Our target is a bacterial UPF0033 domain-containing protein.

Target sequence: MDIRAHVCPMTWVRVKLALERVDSGALLEVLLRGDEPLRNIPRSAAGEGHELVSSGPGHADGEHRLVLRKKR

Starting minibinder sequence: SMLIRKGNRIFARILQKFLEAGEKAKEVADELPEEGREEIEKAAHPEPGMSEEEAREFAQNYIDLLGDILDALKDNPHKAEAIKEIFEAN

Predicted starting complex, target first:
């Protein structure tokens, strides 16, 4: 999913809604931009029991790609 | 940003109405997006240094999000409380 166009708190809310729609253990890929969502999304997901599977650079400078796993 | 804060306040109020509907949440879920849209469009004035295009894009993102939230929660309206609190904190 792509949240590069969004800002706090829309970024986490959109990820949270997407995680609610998938099965336990499913993977969710997130494209984001900026340091705030890069810190906030993994932290908020972990706070709800989800796992950060991977984190890496996106296509452009300042962009990032995360993979989350929905809790059991 | 004042526009972000206005949008967050509108969302919190719409979500509170959704929560207060209780068992009627499915019945109002189609009406609340339009009410929220009208309020967001009224609030979507350009701030100093923001173009009219940027303000419209921002408002449209909020309107789209409101629709997605209500659709996702229509069968579980109590879950709207956590999302309302996220908007209230910002």
């Amino acid at each position: 999913m792509d949240i590069r166009a969004h800002v706090c708190p829309m970024t986490w809310v959109r990820v949270k809604l997407a995680l609610e729609r998938v099965d336990s253990g499913a993977l969710l890929e997130v494209l984001l931009r900026g340091d705030e969502p890069l810190r906030n999304i993994p932290r908020s997901a972990a706070g709800e029991g989800h796992e950060l599977v991977s984190s890496g650079p996106g296509h452009a400078d300042g962009e990032h790609r995360l993979v989350l796993r929905k809790k059991r | 940003s004042m526009l972000i804060r206005k949008g967050n306040r509108i969302f919190a109020r719409i979500l509170q109405k959704f929560l207060e509907a209780g068992e009627k949440a499915k019945e109002v879920a189609d009406e609340l997006p339009e009410e929220g849209r009208e309020e967001i469009e009224k609030a979507a004035h350009p701030e100093p240094g923001m173009s009219e295009e940027e303000a419209r894009e921002f408002a449209q993102n909020y309107i789209d999000l409101l629709g997605d939230i209500l659709d996702a929660l229509k069968d579980n309206p109590h879950k709207a409380e956590a999302i309302k609190e996220i908007f209230e904190a910002n």

Every structure and binding outcome here is a computed prediction, and none comes from an experiment.

We begin with the binder mutation p.Ile63Leu, which scores about level with the starting design. Position 63, in helix 3, makes no lasting contact with the target as either residue. Elsewhere, binder Ile69 loses target Leu17 and binder Ile83 loses target Val13, at no apparent cost. The starting design remains our baseline, the best design so far.

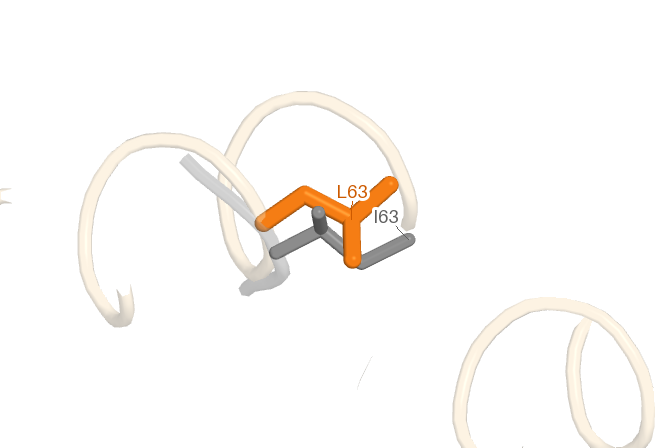
The binder mutation p.Ile63Leu, with the old side chain gray and the new one orange; target residues, blue in close-ups, are too distant to appear here. Dashes in these pictures mark polar contacts in a single prediction; the discussion ignores those that don't recur across predictions.

Further along helix 3, p.Ile69Phe is expected to reduce affinity. The isoleucine rests against target Val13 and Leu17, whereas the phenylalanine variant cannot be placed reliably on the target. Both residues are hydrophobic, so the likely difficulty is fitting a rigid ring into that space. We keep Ile69.

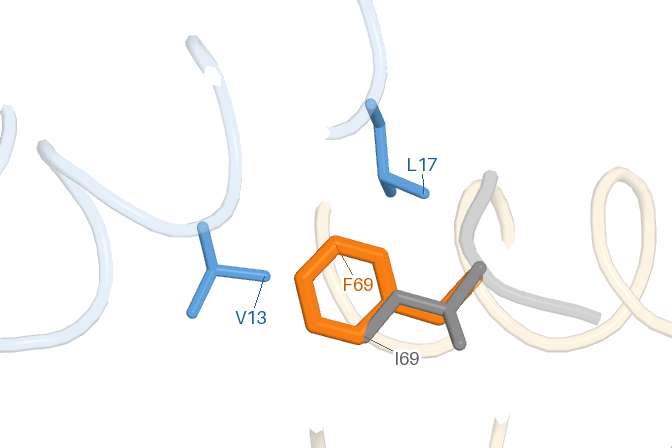
The mutation p.Ile69Phe beside target Val13 and Leu17.

The next step pairs p.Asp64Val with p.Ile83Tyr, and it scores above the baseline. Binder position 64 only grazes target Arg14 either way. In helix 4, Tyr83 keeps the isoleucine's contacts with target Val13 and Lys16, extends to Leu17 and Glu20, and hydrogen-bonds to that glutamate. Binder Leu65 also gains target Val13, while binder Ile86 trades target Pro9 for Trp12 and Lys16. The tyrosine's reach is a plausible explanation, though this step cannot separate the mutations. Both carry forward.

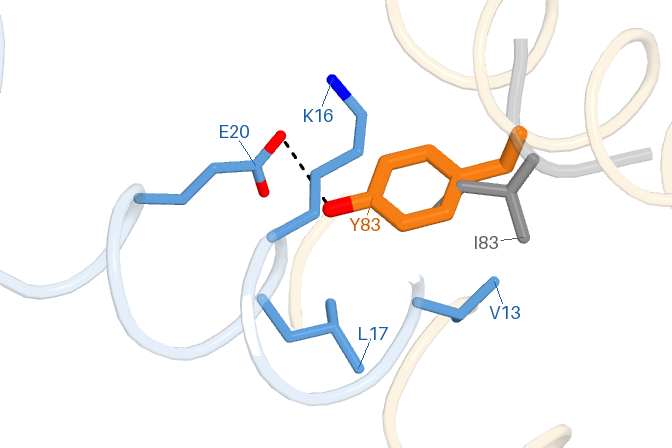
The mutation p.Ile83Tyr with target Val13, Lys16, Leu17 and Glu20.

Back in helix 3, p.Ala72Tyr is computed to be favorable. Alanine hardly reaches target Leu17, but tyrosine lies against both Leu17 and Glu20, probably covering surface that was left open. Binder Lys79 gains a salt bridge to target Glu20, while binder Tyr83 stops packing against that residue but retains its hydrogen bond. Tyr72 joins the baseline.

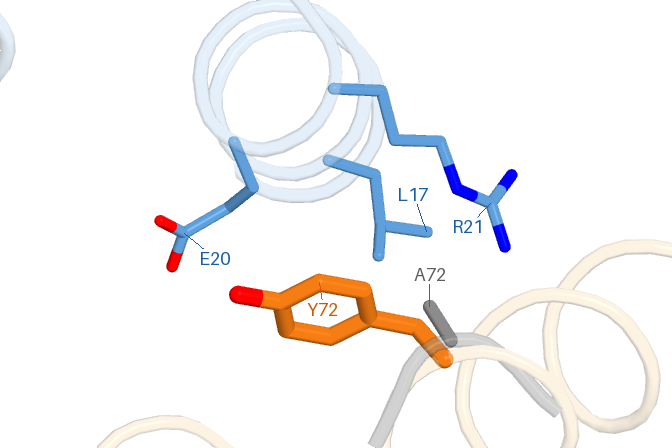
The mutation p.Ala72Tyr with target Leu17, Glu20 and Arg21.

With p.Ile69Tyr, the design scores far below the baseline. The isoleucine sits against target Val13, and replacing it leaves no dependable model of the complex. As with phenylalanine, we can infer that an aromatic ring is too bulky here, so Ile69 stays.

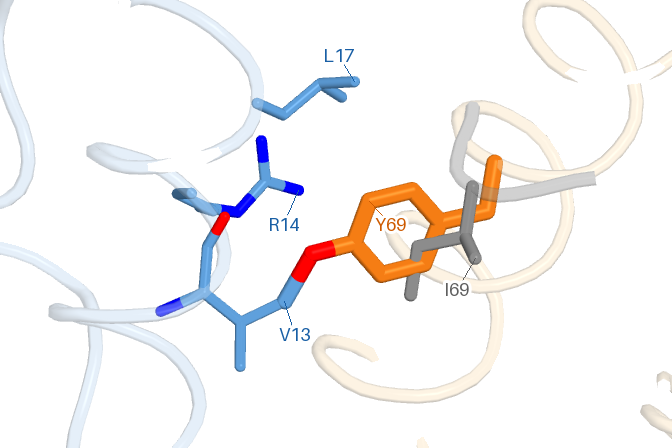
The mutation p.Ile69Tyr near target Val13, Arg14 and Leu17.

Now we combine p.Asp68His and p.Tyr83Lys, which together are expected to reduce affinity sharply. In the baseline, binder Asp68 forms a salt bridge with target Arg14, and binder Tyr83 covers target Val13, Lys16 and Leu17 while hydrogen-bonding to Glu20. The variant's placement is too uncertain for us to read new contacts. Losing the negative charge, the ring or both could be responsible, and we keep neither mutation.

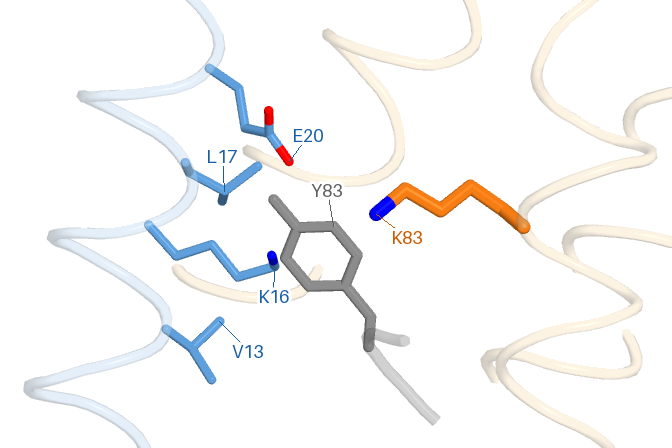
The mutation p.Tyr83Lys, overlaid on the earlier design's pose, with target Val13, Lys16, Leu17 and Glu20.

The mutation p.Tyr62Phe is computed to be roughly neutral. Either ring at this helix 3 position leans on target Met10, which suggests that the hydroxyl adds little. The baseline retains Tyr62.

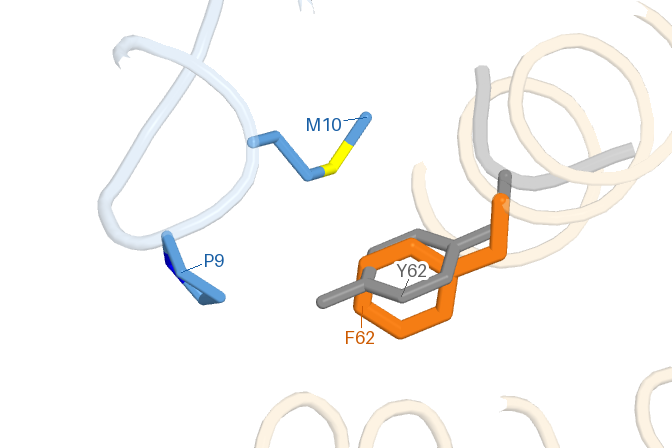
The mutation p.Tyr62Phe beside target Pro9 and Met10.

Next come p.Phe58Met and p.Val64Asp, both in helix 3, and the pair is expected to enhance affinity. Phe58 touches target Val7, while the methionine has no consistent partner in this model. Position 64 returns to its original aspartate and still only brushes target Arg14. These contacts do not explain the gain. Both mutations enter the baseline.

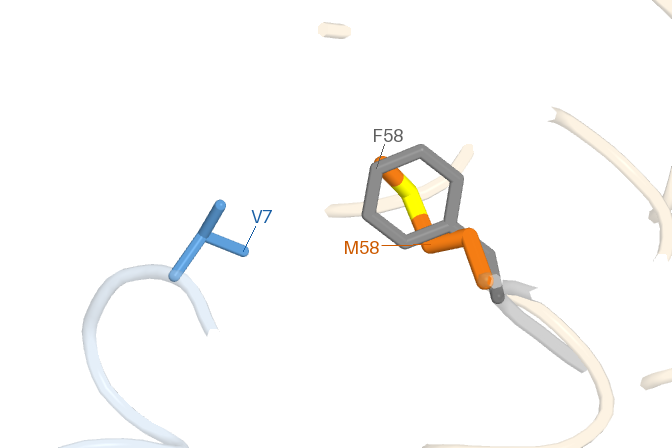
The mutation p.Phe58Met near target Val7.

In helix 4, p.Phe87Val scores below the baseline. Phenylalanine lies across target Pro9 and Val13, and valine scarcely reaches either. The smaller side chain presumably leaves this hydrophobic patch poorly covered, so we stay with Phe87.

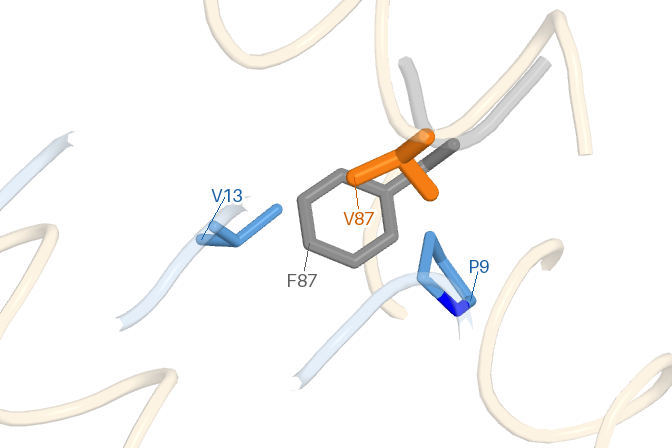
The mutation p.Phe87Val with target Pro9 and Val13.

Taken together, p.Tyr62Phe and p.Tyr83Phe are computed to be unfavorable. Binder Phe62 still meets target Met10, and binder Phe83 still meets target Val13, Lys16 and Leu17. The hydrogen bond from position 83 to target Glu20 disappears, although binder Tyr72 now makes one to that glutamate. Since p.Tyr62Phe alone is about neutral on an earlier baseline, suspicion falls on position 83. Both tyrosines stay.

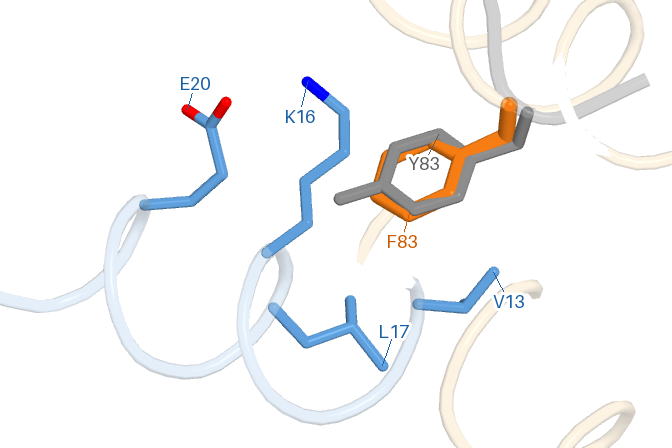
The mutation p.Tyr83Phe with target Val13, Lys16, Leu17 and Glu20.

Turning to helix 1, we find that p.Ile4Gln is expected to enhance affinity. Glutamine preserves the contact with target Val7 and adds a hydrogen bond to the backbone of target Cys8. Loops often leave backbone groups available for bonding, and the amide appears to exploit that as isoleucine cannot. We carry Gln4 forward.

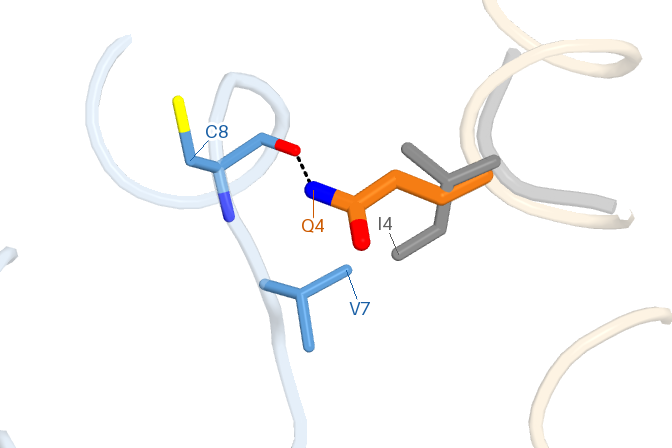
The mutation p.Ile4Gln beside target Val7 and Cys8.

The step combining p.Gln4Tyr and p.Asn61Val scores below this baseline. Tyr4 loses the backbone bond to target Cys8 and only skims Val7. In helix 3, Val61 keeps the asparagine's contact with target His6 but loses Met10. Binder Asp68 gains packing against target Arg14, apparently too little to compensate. Either mutation could carry the cost, and both are dropped.

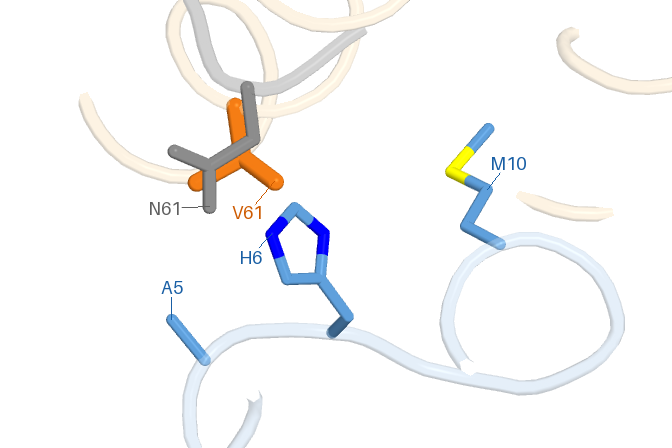
The mutation p.Asn61Val with target Ala5, His6 and Met10.

Another pair, p.Leu65Glu and p.Ile86Leu, is computed to be strongly unfavorable. In helix 3, Glu65 keeps target Met10 and Arg14, even forming a salt bridge with the arginine, but gives up Val13. In helix 4, Leu86 holds target Trp12 and Val13 but loses Pro9 and Lys16. Around them, binder Phe11 and Phe87 meet target Met10, binder Lys79 settles against target Glu20, and binder Asn61 leaves target His6. A charge in hydrophobic surroundings may be costly, as may the altered branching at position 86. The baseline stands.

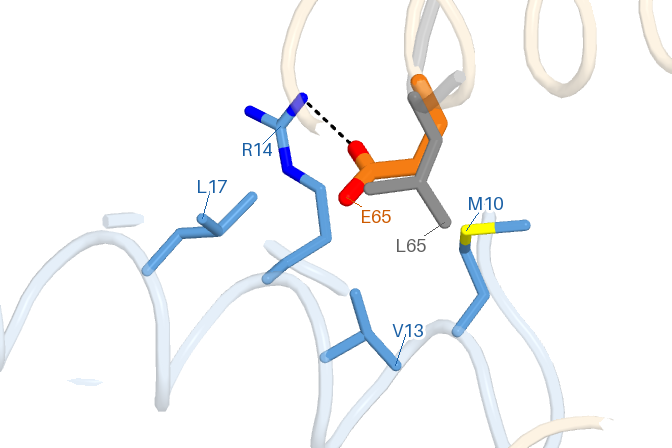
The mutation p.Leu65Glu among target Met10, Val13, Arg14 and Leu17.

On its own, p.Ile86Phe is expected to reduce affinity greatly. Like leucine, the ring retains target Trp12 and Val13 while losing Pro9 and Lys16. Binder Gln4 also shifts from target Val7 to Pro9, binder Asn8 loses target Pro9, and binder Tyr83 loses target Val13. Isoleucine's shape seems to matter beyond its hydrophobicity, and we keep it.

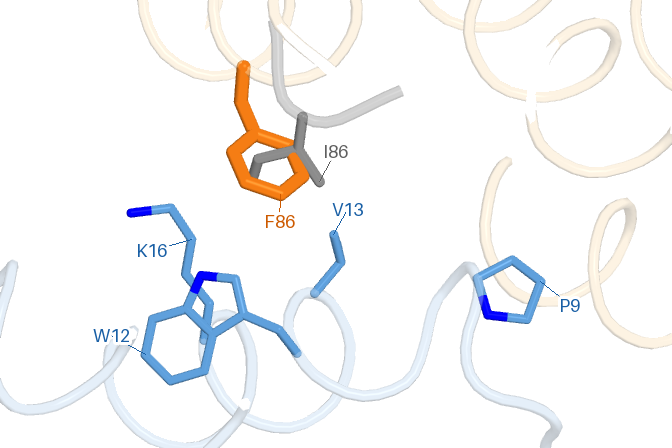
The mutation p.Ile86Phe with target Pro9, Trp12, Val13 and Lys16.

We now take p.Tyr83Phe alone, and it scores below the baseline. The ring still covers target Val13, Lys16 and Leu17, but cannot hydrogen-bond to Glu20. Because only the hydroxyl is removed, this is our clearest evidence that the bond contributes to predicted affinity. Tyr83 remains.

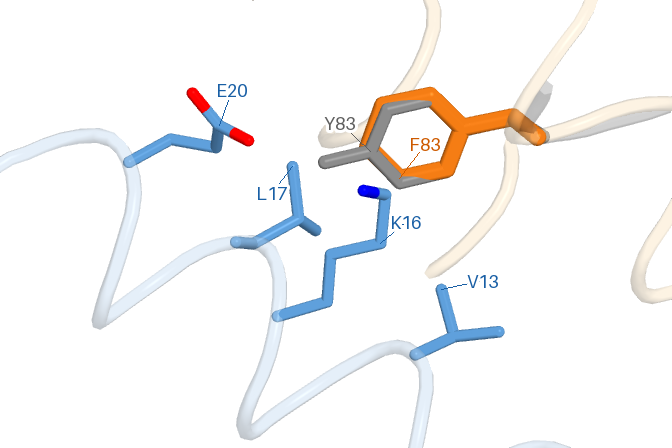
The mutation p.Tyr83Phe beside target Val13, Lys16, Leu17 and Glu20.

For p.Leu65Trp, the computed effect is highly unfavorable. Tryptophan keeps target Met10 and Arg14 but exchanges Val13 for His6. Binder Phe11 and Phe87 gain target Met10 as binder Tyr62 loses it. Binder Asn61 also leaves target His6, and binder Gln4 loses its bond to target Cys8. The large ring probably forces its neighbors to rearrange, and we retain Leu65.

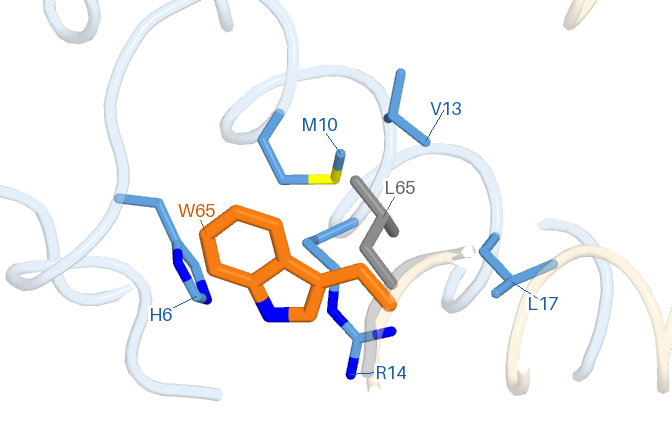
The mutation p.Leu65Trp among target His6, Met10, Val13, Arg14 and Leu17.

In helix 1, p.Phe11Met scores above the baseline and is kept. Neither side chain is in sustained contact with the target, so the contacts offer no explanation.

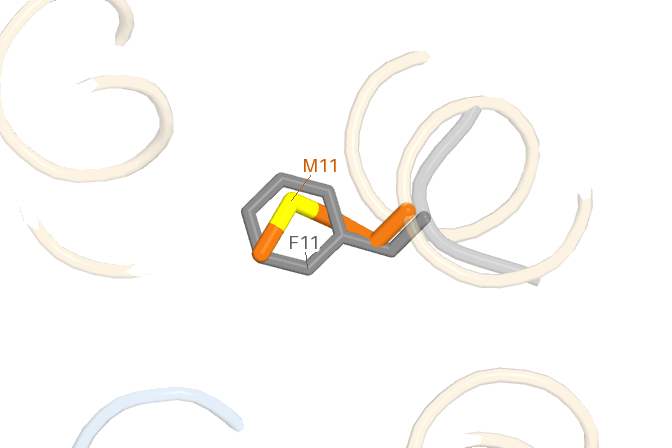
The mutation p.Phe11Met, with no target residue near enough to draw.

That gives us the best design of the series, which scores far above the start and has a confidently predicted interface. It carries p.Ile4Gln, p.Phe11Met, p.Phe58Met, p.Ala72Tyr and p.Ile83Tyr.

Final sequence: SMLQRKGNRIMARILQKFLEAGEKAKEVADELPEEGREEIEKAAHPEPGMSEEEAREMAQNYIDLLGDILDYLKDNPHKAEAYKEIFEAN

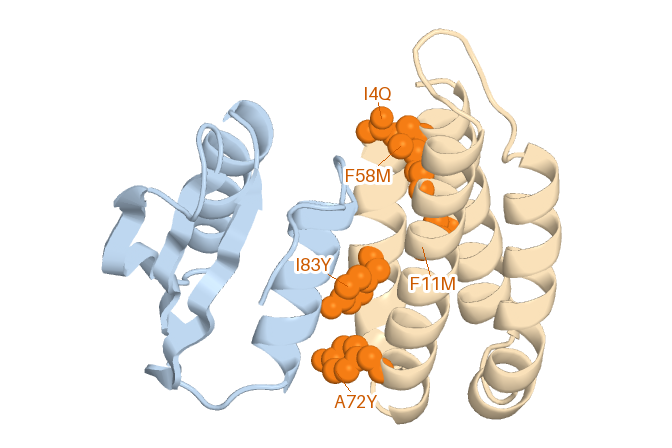
The final complex, with the target pale blue, the binder pale orange and the side chains that differ from the start as orange spheres.

So what does this target want from a binder? At the center, the predictions favor closely fitted hydrophobic side chains over target Pro9, Met10, Trp12 and Val13. On the binder, that means leucine at 65, isoleucine at 69 and 86, phenylalanine at 87, and either tyrosine or phenylalanine at 62.

Around that center, they favor packing combined with polar bonds. Binder Tyr72 and Tyr83 cover target Leu17, binder Tyr83 and Lys79 bond to target Glu20, and binder Asp68 pairs with target Arg14. At the target's loop, binder amides meet the backbone: Gln4 bonds to target Cys8 and, in the final model, Asn61 bonds to target Ala5. The preferred binder also has methionines at 11 and 58, the latter now touching target Val7, though the reason for the first is unclear and the second is never tested alone.

The predictions argue against aromatic rings at binder positions 65, 69 and 86, against shrinking Phe87, and against removing the hydroxyl of Tyr83. More tentatively, since the evidence comes from paired mutations, they disfavor a charge at 65 or 83 and the loss of the aspartate at 68.